# Shaping a nanobody against Arabidopsis MIRO3

A single tryptophan stood out among the aliphatic and charged side chains of a largely helical site on mitochondrial Rho GTPase 3 (MIRO3) from Arabidopsis thaliana. A nanobody directed at this site was varied, and each candidate was compared with the current lead, the best design up to that point. All structures and effects on binding described here were computed, not observed in experiments.

Target sequence: RKVVQCFVFGPKNAGKSALLNQFIGRSYDDDSNNNNGSTDEHYAVNMVKEPGVISDTDKTLVLKEVRIKDDGFMLSKEALAACDVAIFIYDSSDEYSWNRAVDMLAEVATIAKDSGYVFPCLMVAAKTDLDPFPVAIQESTRVTQDIGIDAPIPISSKLGDVSNLFRKILTAAEN

Starting nanobody: QLQLVESGGGLVQAGGSLRLSCTASGRTYAMGWFRQGPGKEREFVASISYSGGSTYYADSVKGRFTISRDNAKNTLYLQMNSLKSEDTAVYYCAASRSLYYSQHSDYDYWGKGTRVTVSS

Predicted complex (target, then binder):
């Protein structure tokens, strides 16, 4: 049985905390050892089951919310060594959120390349129940195609949309 | 093919200022400025992320040069202040097909350059 570490990036108010809450996992801070509770970091843990697959192939998924400080994020190069998949969440109704998420992807991918770390990167379009910003679909499709990653995965507050994301994360981690 | 056209180079006295521009014929991602001085190899000057939210500078120009971009106009800028004779070079605009921006090899498209001469 495999544990998958997924780092959750994205600008402030993009929906990172809401995603972790919908995952219904236990936050890392709820563990028996709360001595790490002085950080802004937040995580959720749960088992993920694939439809139509024998349940003894279940995997543990850990979502770790990456802390944001003003103009960036606080993550050491050493911390990226534990990353199995990186996701970059943006508010699909907010062009600045998209721009910030793409810049974060660029920074993380560059650090990973320069450090010799290899892990897939996924874009996640949050708040798809709101009107997207003008040209959002055209822009995100073009950018993701040009940089060689999958088109953004849409999510909303609907439970089914979120479950599909978790399965896509696990599939990406397997390469 | 993406084309990059620099402008704004010229002759300026030490301590002076110049603003370079680079217009791209199409969509760009990471962009940067490089320069090649007389008898020297091409060296990194500054780079800027896709949206312009992150900027990076060579130590030799920090505090004096400012990179910026206007994506609505497909234009990259370099504001050069407090110019020194060591800044004399041909300045090249560069663009990446990808998001990578830390190294010379990350840049796929290059302009023909604009000459900057700083006299004392």
């Amino acid at each position: 049985r495999k544990v998958v570490q997924c780092f959750v990036f994205g600008p402030k108010n993009a929906g990172k905390s809401a995603l972790l809450n919908q995952f219904i996992g236990r936050s890392y801070d709820d563990d028996s050892n709360n001595n790490n509770g002085s950080t802004d970091e937040h995580y959720a843990v749960n088992m993920v089951k694939e439809p139509g697959v024998i349940s003894d192939t279940d995997k543990t998924l850990v979502l770790k919310e990456v802390r944001i400080k003003d103009d960036g994020f606080m993550l050491s190069k050493e911390a990226l060594a534990a990353c199995d998949v990186a996701i970059f969440i943006y508010d699909s109704s907010d062009e600045y959120s998209w721009n910030r998420a793409v810049d974060m992807l660029a920074e993380v991918a560059t650090i990973a390349k320069d450090s010799g770390y290899v892990f897939p990167c996924l874009m996640v379009a949050a708040k798809t129940d709101l009107d997207p910003f003008p040209v959002a679909i055209q822009e995100s499709t073009r950018v993701t195609q040009d940089i060689g990653i999958d088109a953004p995965i849409p999510i909303s507050s609907k439970l089914g949309d979120v479950s599909n994301l978790f399965r896509k994360i696990l599939t990406a981690a397997e390469n | 093919q993406l084309q990059l056209v620099e402008s704004g180079g010229g002759l300026v006295q030490a301590g002076g200022s110049l603003r370079l521009s680079c217009t791209a014929s199409g969509r760009t991602y990471a962009m940067g400025w490089f320069r090649q001085g007389p008898g020297k190899e091409r060296e990194f000057v500054a780079s800027i992320s896709y949206s312009g939210g992150s900027t990076y500078y060579a130590d030799s120009v920090k505090g004096r040069f400012t990179i910026s971009r206007d994506n609505a106009k497909n234009t990259l800028y370099l504001q050069m202040n407090s110019l020194k004779s060591e800044d004399t070079a041909v300045y090249y605009c560069a663009a990446s097909r990808s998001l990578y921006y830390s190294q010379h090899s990350d840049y796929d498209y290059w302009g023909k350059g604009t000459r900057v001469t700083v006299s004392s």

Residues are numbered sequentially along each chain, without an antibody numbering scheme. Every change was made in the nanobody.

## 1. S47T

The first candidate added a methyl group to S47, which had no stable contact with MIRO3. This was expected to make little difference. T47 also stayed clear of the target, and although some contacts shifted elsewhere, the starting design remained the current lead.

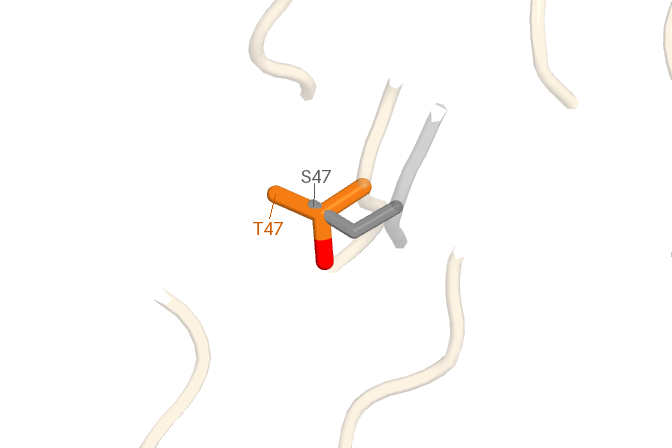
S47T is shown with the old side chain gray and the new one orange; target residues, blue in close-ups, were too distant to draw. These views use one predicted model apiece and draw its polar contacts as dashes; the text follows the consensus of the predictions, so the two can differ.

## 2. H104F

Nanobody H104, also without a lasting partner on the target, became phenylalanine. The predicted effect was neutral, and the change was dropped. The more hydrophobic ring found nothing on MIRO3 to rest against.

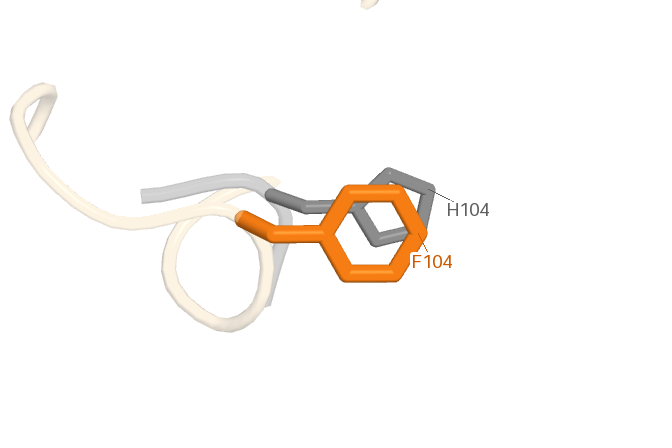
H104F is shown, with no target residue near enough to draw.

## 3. R97Q and Y109S

Nanobody R97 only grazed target D146, while Y109 made no regular contact. Replacing both was expected neither to help nor to hurt, so the current lead stood. Q97 still grazed target D146 and S109 stayed unengaged, suggesting that neither original side chain contributed much.

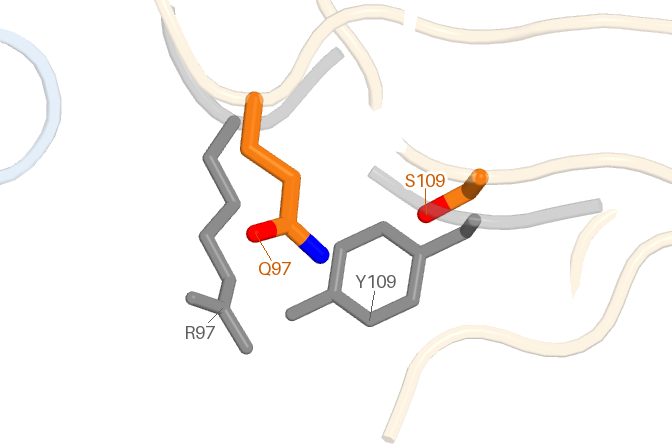
R97Q and Y109S are shown without target residues, none being within range.

## 4. S47R and R97Q

Here arginine replaced the unengaged S47, and glutamine again replaced R97 at the edge of target D146. The pair was expected to hurt slightly and was discarded.

Neither new side chain gained a partner. Meanwhile nanobody Y50 lost its contacts with target W98 and V143, and nanobody L99 left target V102. These indirect losses may explain the cost, although Y50 had suffered the same ones harmlessly in candidates 1 and 3.

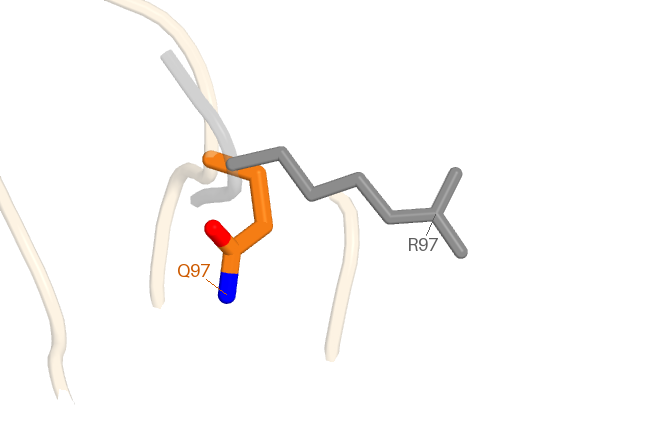
R97Q is shown, with no target residue close enough to appear.

## 5. S51Y

Nanobody S51 lay against target N99 and made both side-chain and backbone hydrogen bonds with target D103. Tyrosine in its place was expected to help, and this candidate became the current lead.

Y51 kept the backbone bond, nestled against target W98, N99, V102 and D103, and hydrogen-bonded to W98 and E139. Its neighbor Y50 gave up those two bonds and its contact with target V102. Nanobody G52 and S54 gained hydrogen bonds to target D103 and E107, respectively. Tyrosine probably suited this spot because its ring could cover nonpolar surface while its hydroxyl reached polar partners beyond the span of serine.

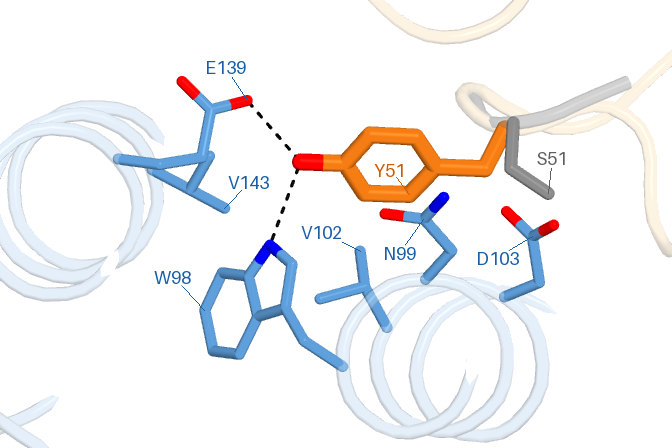
S51Y is shown with target W98, N99, V102, D103, E139 and V143.

## 6. R97Q

R97, still just brushing target D146, was now changed alone. No appreciable effect on binding was expected, and arginine was retained. Q97 made the same marginal contact. The salt bridge from nanobody R27 to target E139 disappeared, hinting that it was dispensable.

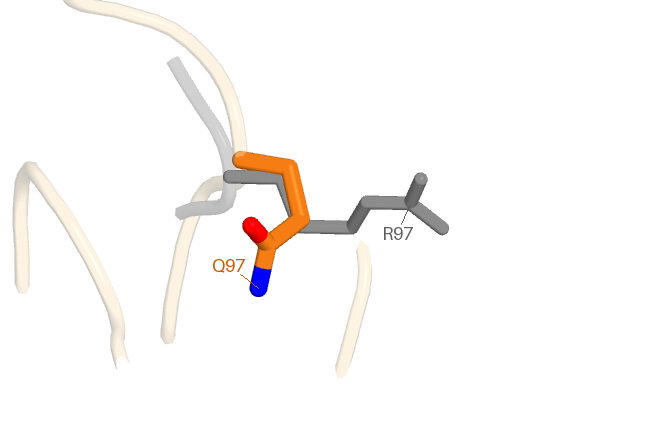
R97Q is shown, with the target too far away to draw.

## 7. S47T, Y51S and H104F

This candidate altered the unengaged S47 and H104 and removed the Y51 ring from its place beside target W98 and V102. Together the changes were expected to hurt, and none was kept.

S51 held on to target N99 and D103 but did not reach W98 or E139, while T47 and F104 made no lasting contacts. Loss of the tyrosine was the likeliest cause, since the other two changes had each been neutral in the starting design.

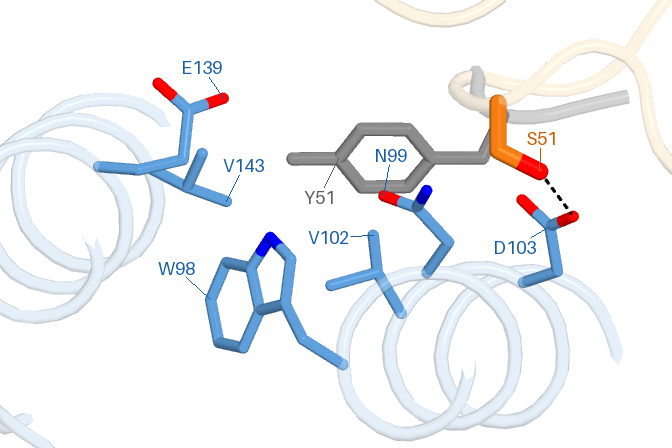
Y51S is shown among target W98, N99, V102, D103, E139 and V143.

## 8. S47R

Arginine was next placed alone at position 47, where serine had no target partner. Predicted binding stayed about level, leaving the current lead in place. R47 only skimmed target T110 and D114, apparently too loosely to profit from the aspartate's opposite charge.

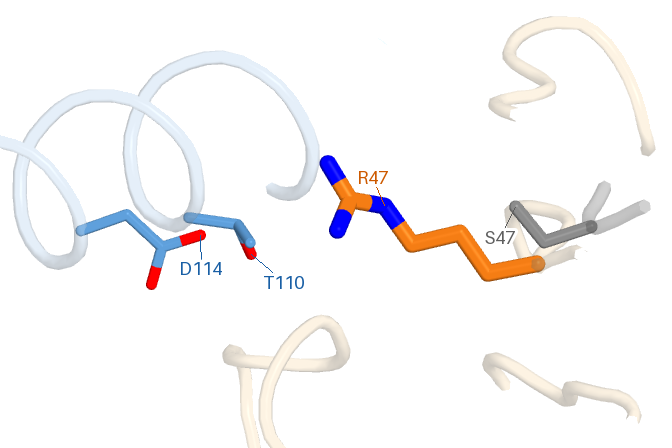
S47R is shown with target T110 and D114.

## 9. G53H

Nanobody G53 met the target only through a backbone hydrogen bond to D103. Histidine was expected to help slightly, and it joined Y51 in the current lead.

H53 preserved that bond, added a side-chain hydrogen bond to target D103, and leaned on target Y96, N99, R100 and D103. A polar ring plausibly suited this polar patch, though the small gain suggested that the added contacts were worth little.

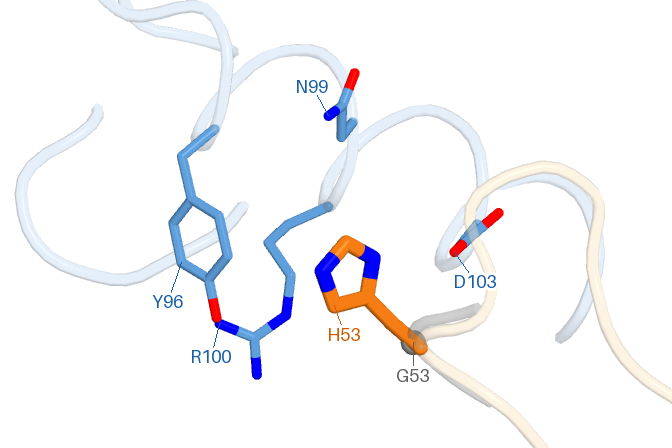
G53H is shown with target Y96, N99, R100 and D103.

## 10. Y51S

Nanobody Y51, which linked target W98 and E139 and covered V102, was returned to serine with nothing else altered. This was expected to hurt greatly, so tyrosine stayed.

S51 retained only its hydrogen bonds to target D103, and several neighbors lost contacts with that aspartate. Nanobody Y50 regained target V102, E139 and V143 without making up the loss. The single change isolated the value of Y51, which probably both filled the site and steadied its own loop.

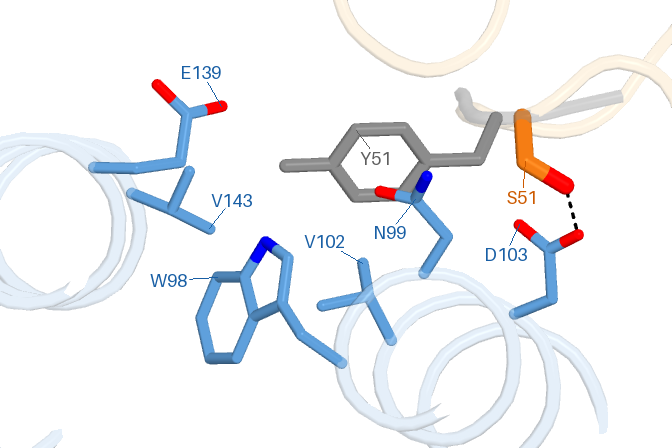
Y51S is shown beside target W98, N99, V102, D103, E139 and V143.

## 11. G26E, S47R, H53G and R97Q

Of the nanobody residues changed here, G26 and S47 were unengaged, R97 brushed target D146, and H53 rested on target Y96, N99, R100 and D103. The combination was expected to leave binding much the same and was not adopted.

G53 kept only the backbone bond to target D103. E26 found no partner, and R47 and Q97 made glancing contacts. Either histidine's small advantage was easily spared or the other changes offset its removal.

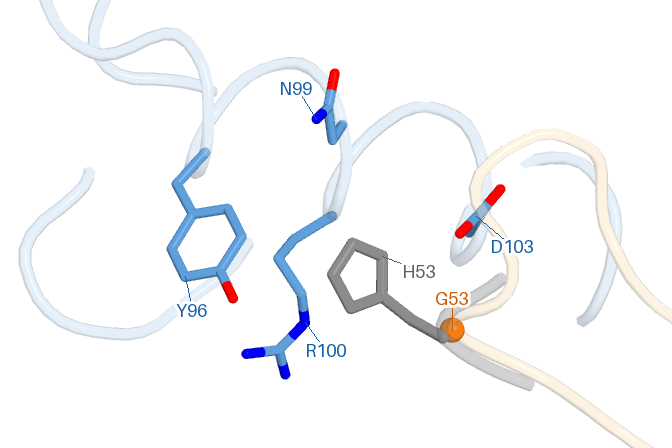
H53G is shown with target Y96, N99, R100 and D103.

## 12. G26E, A30M, H53G and A95R

Nanobody H53 was again removed from the patch around target R100, this time alongside changes to G26, A30 and A95, none of which had a stable target contact. The set was expected to help, and all four changes passed into the current lead.

M30 reached target A106, whereas E26 and R95 stayed unengaged and G53 kept its backbone bond. Nanobody Y29 and Y56 gained contact with target I147 and T110, respectively, while nanobody L99 left target A106 and I147. A flexible, nonpolar methionine against alanine offered a plausible explanation. However, A30M was never tested alone, and an indirect effect of A95R or of the combination remained possible.

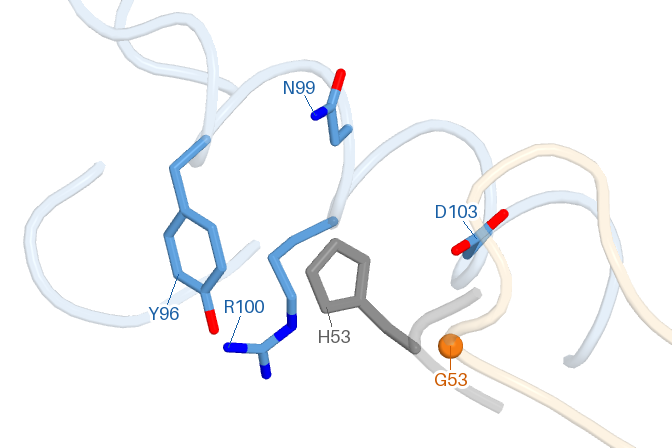
H53G is shown next to target Y96, N99, R100 and D103.

## 13. R27D

Nanobody R27 formed a salt bridge with target E139 but also lay against the like-charged target R142. Reversing its charge was expected to bring no real gain or loss, and R27 was kept. D27 paired with target R142 instead, apparently trading one salt bridge for another of similar worth.

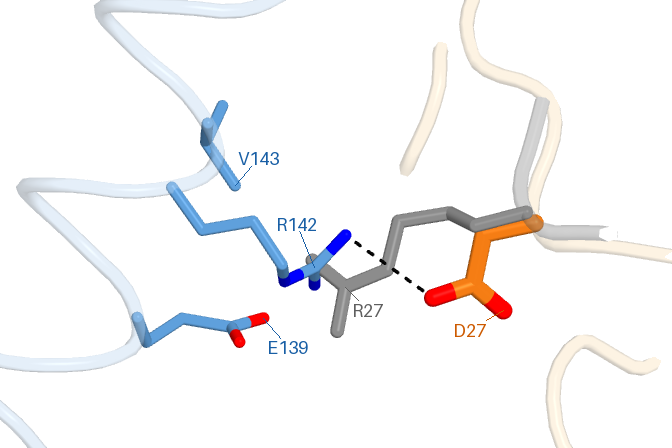
R27D is shown with target E139, R142 and V143.

## 14. G53N

Asparagine replaced G53, whose sole contact was the backbone bond to target D103. The expected effect was negligible, and glycine remained. N53 kept that bond, added another to target D103, and touched target R100. As with histidine, extra contacts here seemed to count for little.

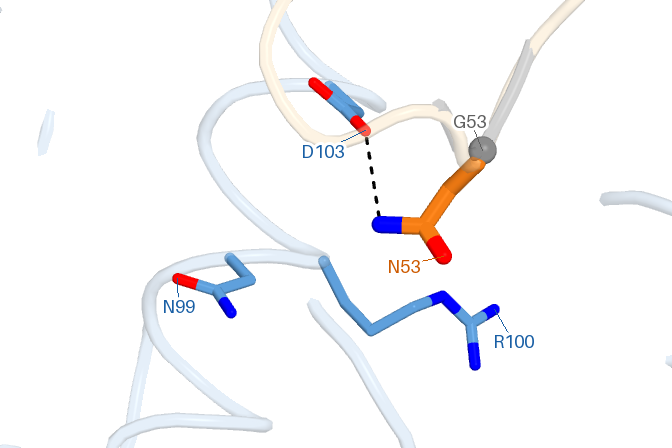
G53N is shown with target N99, R100 and D103.

## The final design and what MIRO3 favored

Candidate 12 was the best design overall, differing from the start by G26E, A30M, S51Y and A95R. Together these changes were expected to help greatly, and the interface was predicted with confidence.

Final nanobody: QLQLVESGGGLVQAGGSLRLSCTASERTYMMGWFRQGPGKEREFVASISYYGGSTYYADSVKGRFTISRDNAKNTLYLQMNSLKSEDTAVYYCARSRSLYYSQHSDYDYWGKGTRVTVSS

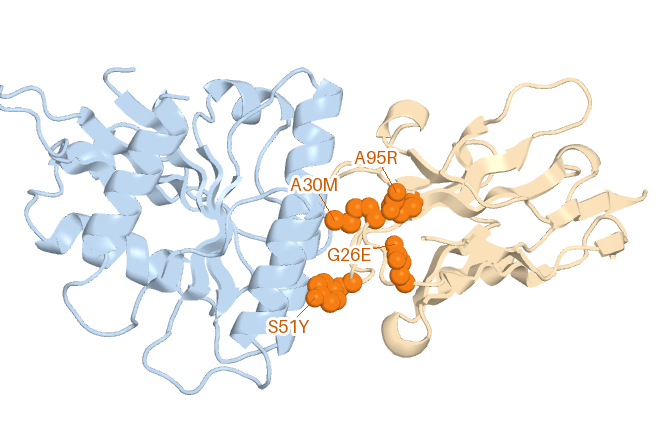
The final complex is shown with the target pale blue, the nanobody pale orange, and side chains differing from the start as orange spheres.

The predictions most clearly favored tyrosine at nanobody position 51, with its ring against target W98 and V102 and hydrogen bonds to W98 and E139. Around it, nanobody residues 49 to 53 held target D103, largely through backbone bonds. Glycine, histidine and asparagine all preserved that bond at position 53.

In the favored model, nanobody Y29 covered target V143, D146 and I147, while nanobody Y56, Y100 and Y101 gathered around target T110. Nanobody S54 hydrogen-bonded to target E107, S102 and Q103 did the same with target D114, and D106 paired with target K113. These nanobody positions were never varied, so their importance was inferred from contacts alone. Methionine at position 30 was favored only as part of a group, and position 27 accepted either charge.

The predictions argued most strongly against shrinking Y51 to serine, and mildly against pairing S47R with R97Q in the starting design. The changes tried at the peripheral nanobody positions 47, 97, 104 and 109 offered no expected gain.